Fitting a minibinder to a MaoC family dehydratase

How does a small protein cover a surface that is partly oily and partly charged? This site on a MaoC family dehydratase from Alphaproteobacteria mixes leucines and aromatic rings with acidic and basic side chains and a strand edge. Burying hydrocarbon generally pays, but a polar group taken from water needs a new partner.

The target's sequence: MAGQPLPPINGYFFEDLEIGQRFASRRVTVTEDAIIRFALEWDPHAFHIDREEANESMFGGLIGSGLQTLLLTSRMLYDSGLFQGTALAGLGVGELRFLKPLLPGDTIGAVTEIVDKSVSRNPTRGKVRIRIQTLNQRGDLILSHTREMLLARRS

The starting binder, with 86 residues, is our first parent: SPLTEEDFRYFMLIILLMEIKGEDEETREMIKEKIKKIKNPKLRKYLEALDEAAKEDDDDFEAGANVDPENNKIHAILGDEEFEIS

Folding the sequences together gives this model.
């Protein structure tokens, strides 16, 4: 009984994925308070924490740290359930591009695409490379990156 | 002892910084200071071990982790070794 939940509608095993499949996350709204609090701890450039200085900057206003956009993207991927119970590890991040700033009040979401698959040197594991694109409420692509994920295989 | 939401967030962010930071020594020192502030000793020890393993620079060496807040655990891999932190 305990070992037989409905598949948590959730995790895909390595064999369940096809190159080209796409998945969308739910969205999250990012407040100015969240932007300032994150930046004070992790990325304290003036244009992330000081509205007056940011207004005079090339950005013309306060913007969120790119690191915060990446963290939120990771959380949206996780919360999507795509790899719930089947992900073993993230092996690396690549092709990272910060394309537009995160702005106070933005609502963002992520679209994940399977772009490559290979079998790990440990045959009980499969590797997938995914491309994750983060979009705001205007449809702007603000962040794009890839991840290599190690997944459980069906056996 | 259950992992908190803050534990998962710190872990995820430290892992991301390790993966994207490249060769910036100032950022690496900040990461080490953040690891020392982690209250959960199993989590702190794993991150220290992961940082040491990354120095090997072996293309075939698989190392990394995955957070699983719904099951209150982190699954971690260092080559052929697997660990769970919960």
């Amino acid at each position: 009984m305990a070992g037989q939940p409905l598949p948590p509608i959730n995790g895909y095993f390595f064999e369940d994925l096809e190159i080209g499949q796409r998945f969308a996350s739910r969205r999250v709204t990012v407040t100015e308070d969240a932007i300032i609090r994150f930046a004070l701890e992790w990325d304290p450039h003036a244009f992330h924490i000081d509205r007056e200085e940011a207004n005079e900057s090339m950005f013309g206003g306060l913007i969120g740290s790119g690191l915060q956009t990446l963290l939120l993207t990771s959380r949206m991927l996780y919360d999507s359930g795509l790899f719930q119970g089947t992900a073993l590890a993230g092996l690396g991040v690549g092709e990272l591009r910060f394309l537009k700033p995160l702005l106070p009040g933005d609502t963002i979401g992520a679209v994940t695409e399977i772009v490559d698959k290979s079998v790990s040197r440990n045959p009980t594991r499969g590797k997938v490379r995914i491309r994750i694109q983060t979009l705001n409420q205007r449809g702007d692509l603000i962040l794009s990156h890839t991840r290599e994920m190690l997944l459980a295989r069906r056996s | 002892s259950p992992l908190t939401e803050e534990d998962f967030r710190y872990f995820m962010l430290i892992i991301l910084l390790m993966e994207i930071k490249g060769e910036d020594e100032e950022t690496r020192e900040m990461i080490k200071e953040k690891i020392k502030k982690i209250k959960n000793p199993k989590l702190r020890k794993y991150l220290e071990a992961l940082d040491e393993a990354a120095k090997e620079d072996d293309d075939d060496f698989e190392a990394g982790a995955n957070v699983d807040p719904e099951n209150n655990k982190i699954h971690a891999i260092l080559g052929d070794e697997e660990f769970e932190i919960s």

All structures here are predicted, and each verdict on binding comes from scoring those modelled interfaces, not from measurement. Edits are always to the binder.

What happens with phenylalanine in place of Asp80 and leucine in place of Glu82? The candidate underperforms badly in silico, with no reliable pose. These loop and third-strand acids form salt bridges with the target's Arg121 and Arg125, which hydrocarbon cannot replace. The parent stays.

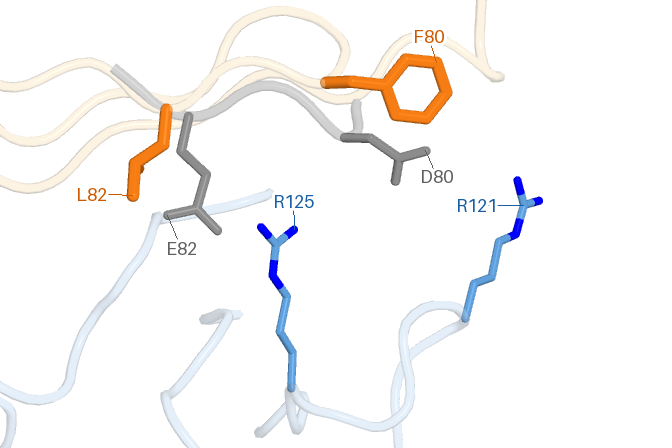
Phe80 and Leu82 near the target's Arg121 and Arg125, with old side chains gray, new ones orange and target residues blue. Throughout, dashed lines are the polar contacts of just the one model drawn; the description keeps to bonds found in a majority of the models.

How about lysine in place of Glu70, in a loop? It comes out ahead in the prediction and becomes the parent. Glutamate grazes the target's Tyr78 and Gln84, lysine its Asn10 and Gln84. Such faint contacts do not explain the gain.

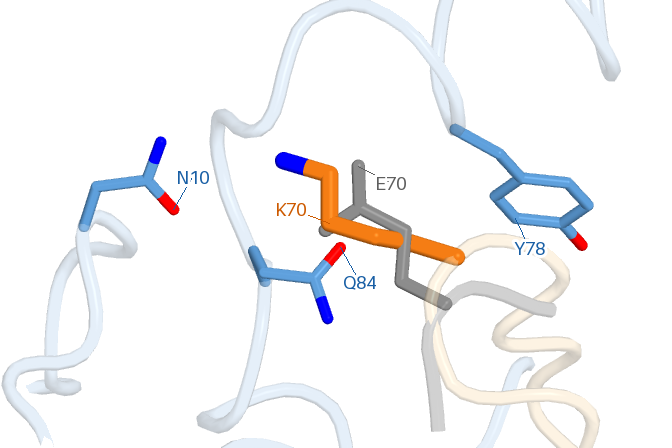
Lys70 near the target's Asn10, Tyr78 and Gln84.

Now, valine in place of Leu13 and phenylalanine in place of Pro69? This candidate outperforms the parent in silico, and both edits carry forward. In the first helix, valine keeps leucine's contacts with the target's Phe38, Trp42 and Leu71 and adds Leu67. The loop proline has no steady partner in the parent, whereas phenylalanine lies against the target's Arg75 and Tyr78. Either could contribute.

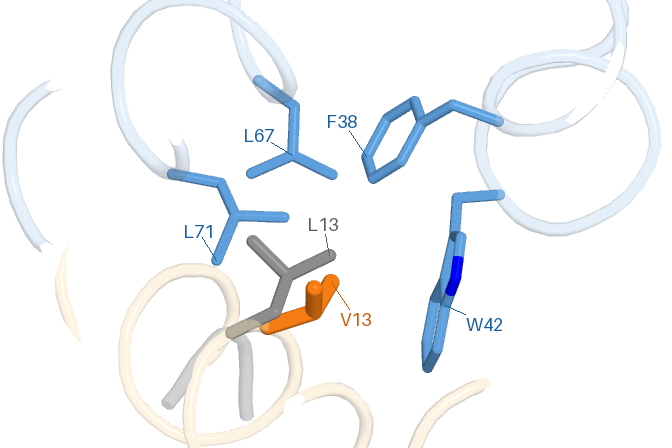
Val13 with the target's Phe38, Trp42, Leu67 and Leu71.

What of tyrosine in place of Leu16 and asparagine in place of Ala65? The pair comes out behind in the prediction. In the first helix, tyrosine gives up the target's Leu71, keeps Leu70, and hydrogen-bonds to Ser74 and Arg147. In the first strand, asparagine preserves alanine's backbone bond to the target's Gly90.

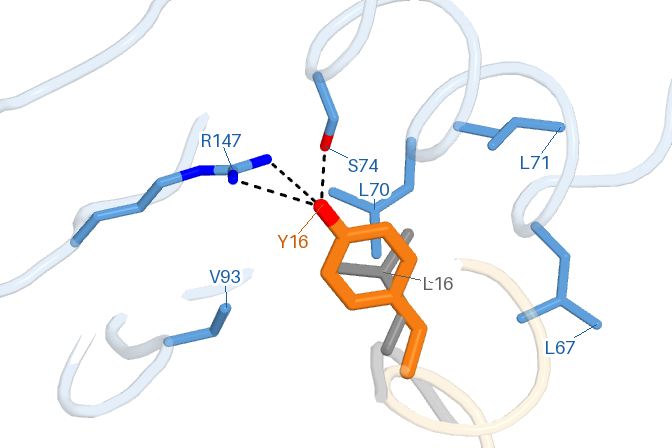
Tyr16 among the target's Leu70, Leu71, Ser74 and Arg147.

And tyrosine in place of Leu16 alone? It also underperforms in silico, so this edit suffices for a loss. The same hydrogen bonds form, but the binder's Met12, Val13 and Glu19 lose some packing. Perhaps the new bonds do not repay burying a hydroxyl and shifting the neighbors.

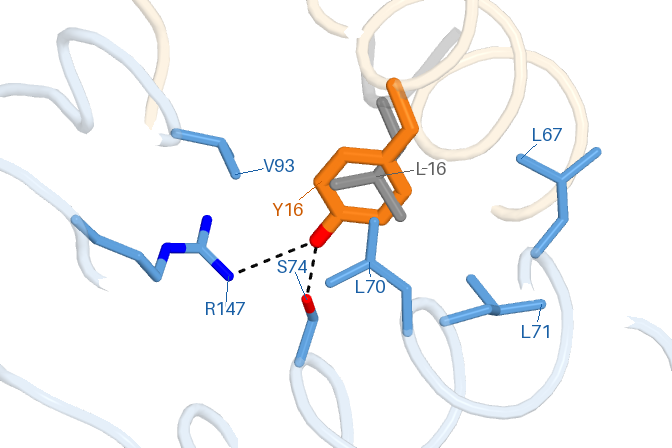
Tyr16 with the target's Leu70, Ser74, Val93 and Arg147.

Suppose we put threonine in place of Ile20 and glutamate in place of Lys70? The prediction puts this candidate behind. The smaller, more polar helix residue keeps the target's Leu96 but trades Leu70 for Val93, and the binder's Glu19 loses its bond to that valine's backbone. Glutamate only brushes the target's Gln84, where lysine now rests.

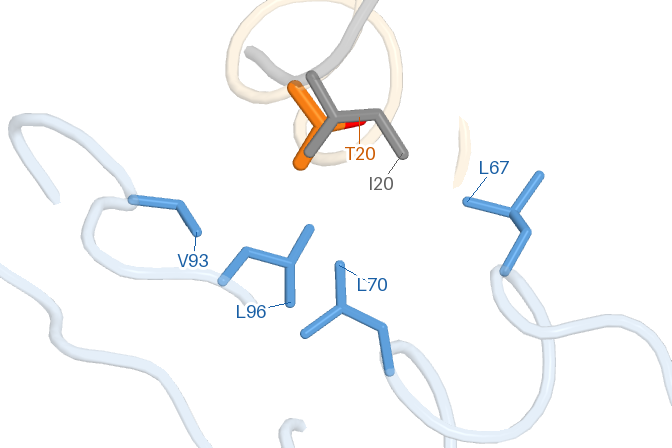
Thr20 near the target's Leu70, Val93 and Leu96.

How do valine in place of Leu16 and leucine in place of Glu82 fare? They come out far behind in the prediction. Valine keeps the target's Leu70 but exchanges Leu71 for Leu67. Leu82 settles against the target's Leu88, giving up the salt bridge to Arg125. Both badly trailing candidates so far lack that bridge, which suggests it matters.

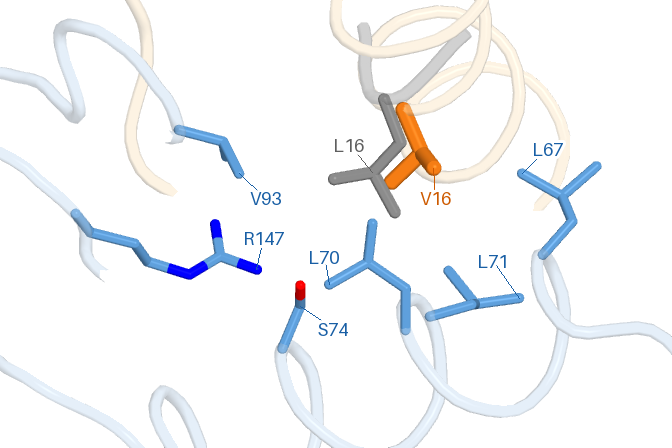
Val16 near the target's Leu67, Leu70 and Leu71.

What about serine in place of Asp68 and tyrosine in place of Phe69? In silico, the candidate underperforms severely and finds no trustworthy placement. The parent's Asp68 hydrogen-bonds to the target's Gln84, and Phe69 covers Arg75 and Tyr78. Serine may be too short, or the added hydroxyl unwelcome.

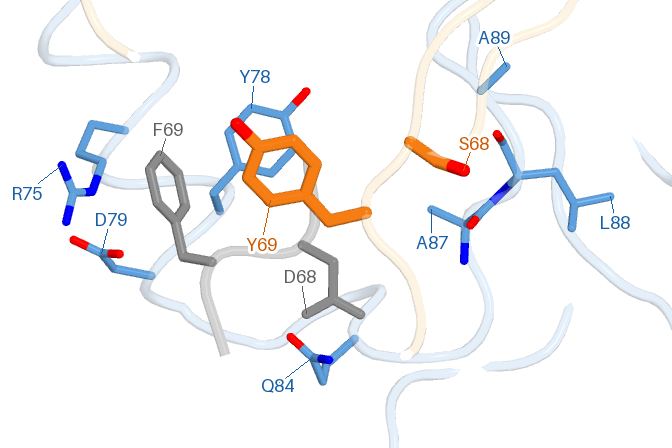
Ser68 and Tyr69, laid onto the parent's pose, near the target's Arg75, Tyr78 and Gln84.

Next, arginine in place of Tyr10 and aspartate in place of Met12? This first-helix pair falls far behind in the prediction. Arginine still touches the target's Trp42 and turns tyrosine's hydrogen bond with Glu41 into a salt bridge. Methionine spans the target's Leu71, Ser74, Arg75 and Tyr78, but aspartate reaches only Leu71. A short, charged group against leucine is plausibly costly.

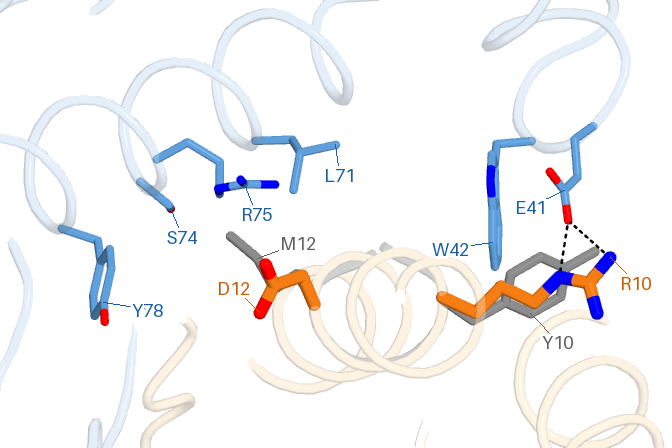
Arg10 and Asp12 with the target's Glu41, Trp42, Leu71 and Arg75.

Does glutamate in place of Asp60 change anything? It draws level in silico, and the parent stays. A backbone hydrogen bond between this loop residue and the target's Arg121 disappears, so that bond seems dispensable.

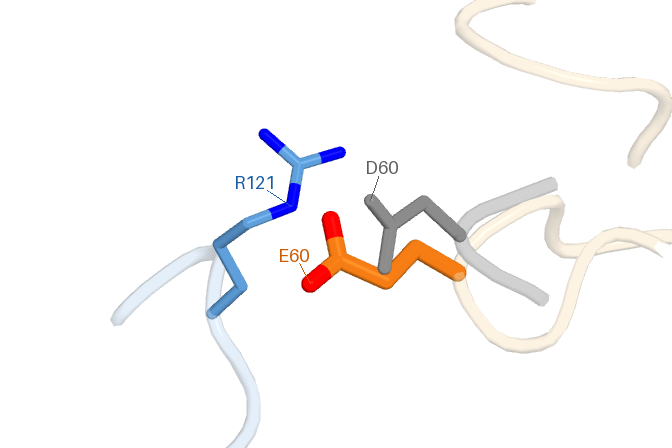
Glu60 near the target's Arg121.

What follows from methionine in place of Phe61 and arginine in place of Phe69? The candidate underperforms in silico. Either residue at loop position 61 hardly meets the target's Arg121. Arg69 retains packing on the target's Arg75 and Tyr78 and adds a backbone hydrogen bond to Tyr78, but its positive charge near Arg75 is probably unfavorable.

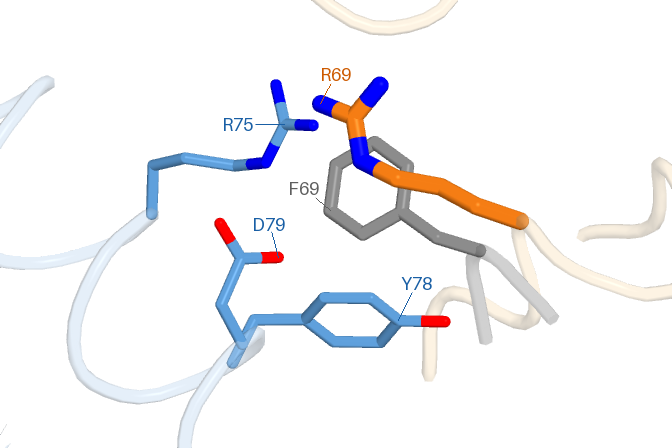
Arg69 beside the target's Arg75, Tyr78 and Asp79.

And proline in place of Glu5, with phenylalanine in place of Leu17? These first-helix edits come out behind in the prediction. Proline forfeits the salt bridge to the target's Arg75, while phenylalanine meets the same Trp42 and Leu67 as leucine. The missing charge or the added bulk could be responsible.

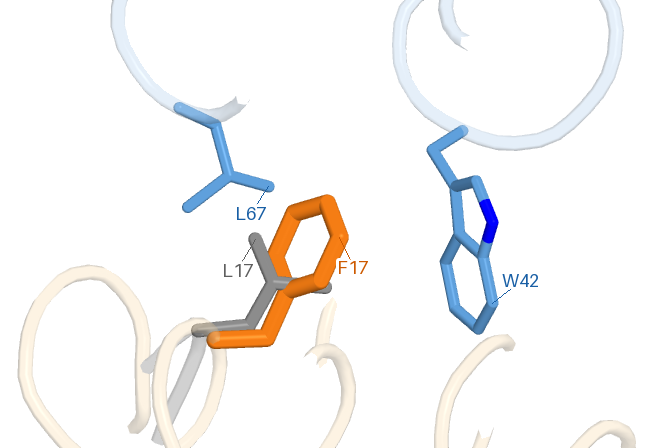
Phe17 against the target's Trp42 and Leu67.

How about leucine in place of Phe61 and alanine in place of Asp68? The result underperforms heavily in silico, without a dependable pose. Phe61 only skims the target's Arg121, whereas alanine cannot make aspartate's side-chain hydrogen bond to Gln84. Both candidates lacking Asp68 lose their pose, which implicates it, though neither changes it alone.

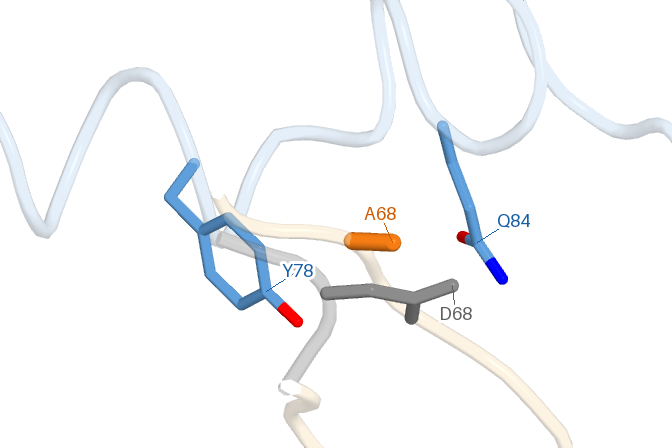
Ala68 near the target's Tyr78 and Gln84.

What if we put phenylalanine in place of Leu16 and tyrosine in place of Asn66? The prediction is roughly a tie, so the parent remains. Phe16 leaves the target's Leu71 and touches Leu70, Ser74, Val93 and Arg147. In the first strand, Tyr66 extends asparagine's contact with the target's Ala87 to Tyr78, Phe83, Ala89 and Met149. Packing lost by the binder's Met12 and Val13 may offset these gains.

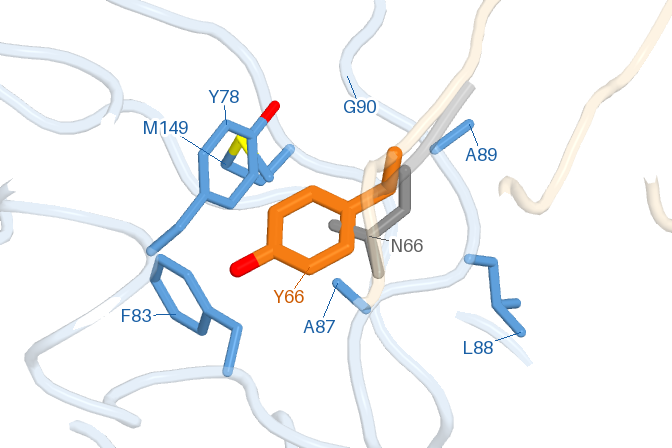
Tyr66 among the target's Tyr78, Phe83, Ala87, Ala89 and Met149.

What about lysine in place of Ala54 and serine in place of Asn66? The candidate comes out ahead in the prediction and is the new parent. In the third helix, lysine just reaches the target's Leu91, where alanine has no steady contact. Serine keeps the target's Ala87 and adds Ala89, while the binder's Glu62 and Ile77 regain packing on the target's Leu150 and Arg125. The strands may sit more snugly, but neither edit is tested alone.

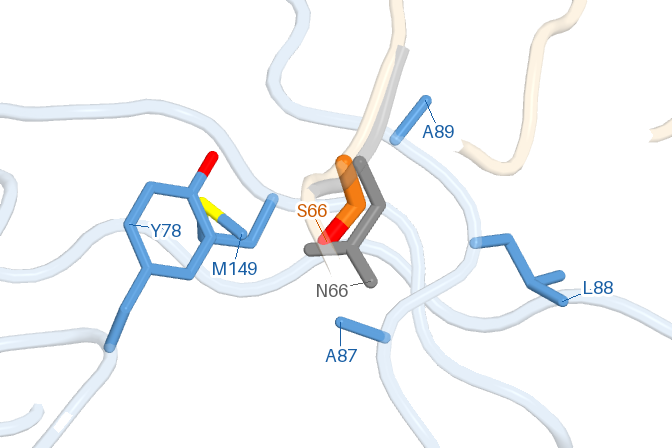
Ser66 beside the target's Ala87, Leu88 and Ala89.

How do asparagine in place of Glu19 and aspartate in place of Glu82 do? They underperform in silico. In the first helix, asparagine keeps the target's Gly92 and a hydrogen bond to Val93's backbone, but stops packing on that valine. Aspartate keeps the salt bridge to the target's Arg125 without packing against it. Length seems useful at one or both positions.

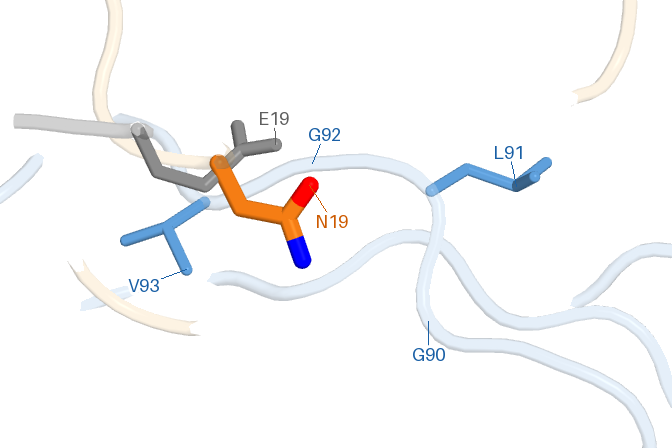
Asn19 near the target's Gly92 and Val93.

Now, threonine in place of Arg9 and glutamate in place of Lys70? The prediction is about even, and the parent is kept. First-helix position 9 grazes the target's Leu71 either way, and glutamate rests on Gln84 as lysine does. Lysine's earlier advantage may therefore depend on context.

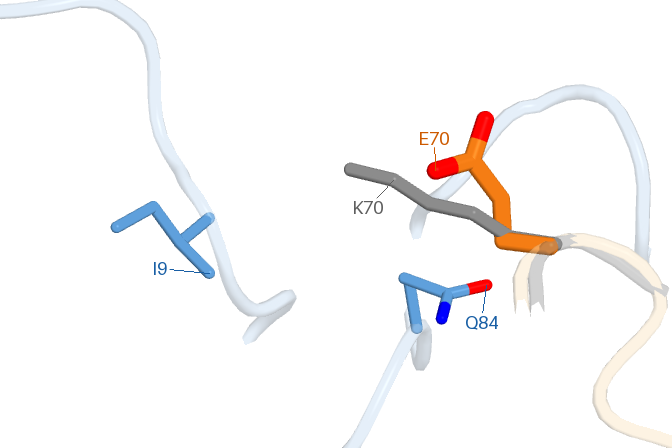
Glu70 near the target's Ile9 and Gln84.

What happens with leucine in place of Tyr10 and tyrosine in place of Lys34, in the second helix? The candidate comes out far behind in the prediction. Both positions still touch the target's Trp42, but their hydrogen bonds and salt bridge to Glu41 vanish. The binder's Arg9 pairs with that glutamate instead, apparently without making up the loss.

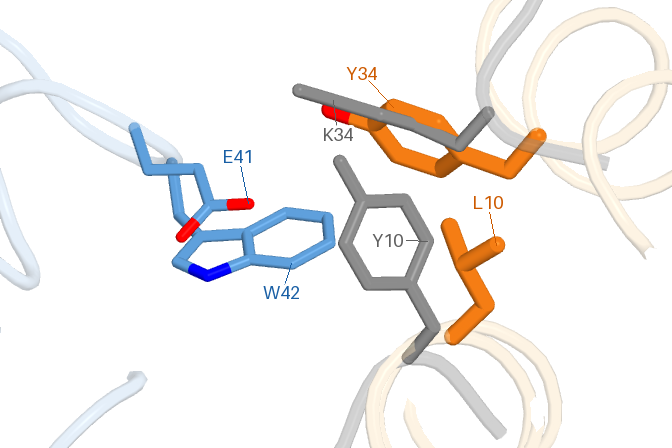
Leu10 and Tyr34 with the target's Glu41 and Trp42.

The best design carries Val13, Lys54, Ser66, Phe69 and Lys70. It far outperforms the start in silico, with a confidently predicted interface.

Its sequence: SPLTEEDFRYFMVIILLMEIKGEDEETREMIKEKIKKIKNPKLRKYLEALDEAKKEDDDDFEAGASVDFKNNKIHAILGDEEFEIS

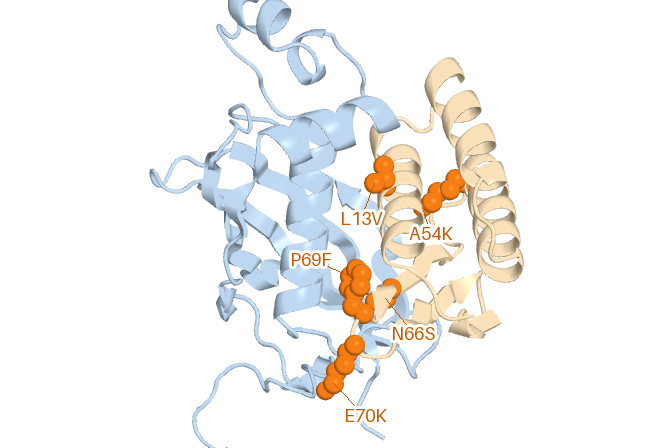
The final complex, with the target pale blue, the binder pale orange and side chains changed from the start as orange spheres.

So what does this target want? Although most edits come in pairs, the predictions favor nonpolar binder side chains at 12, 13, 16, 17 and 20, covering the target's Phe38, Trp42, Leu67, Leu70 and Leu71, and phenylalanine at 69 against its Arg75 and Tyr78. Along the strand, the binder's backbone at 65 pairs with the target's Gly90, beside a small serine at 66.

Around that packing, they favor matched polar groups: the binder's Tyr10 and Lys34 for the target's Glu41, Asp68 for its Gln84, Glu5 for its Arg75, Glu19 for its Val93 backbone, and Glu62 and Glu82 for its Arg125. They disfavor tyrosine at 16 and, less certainly, a charge at 12, arginine at 69, shortening Glu19 or Glu82, and removing the polar partners of the target's Glu41, Gln84 and Arg125.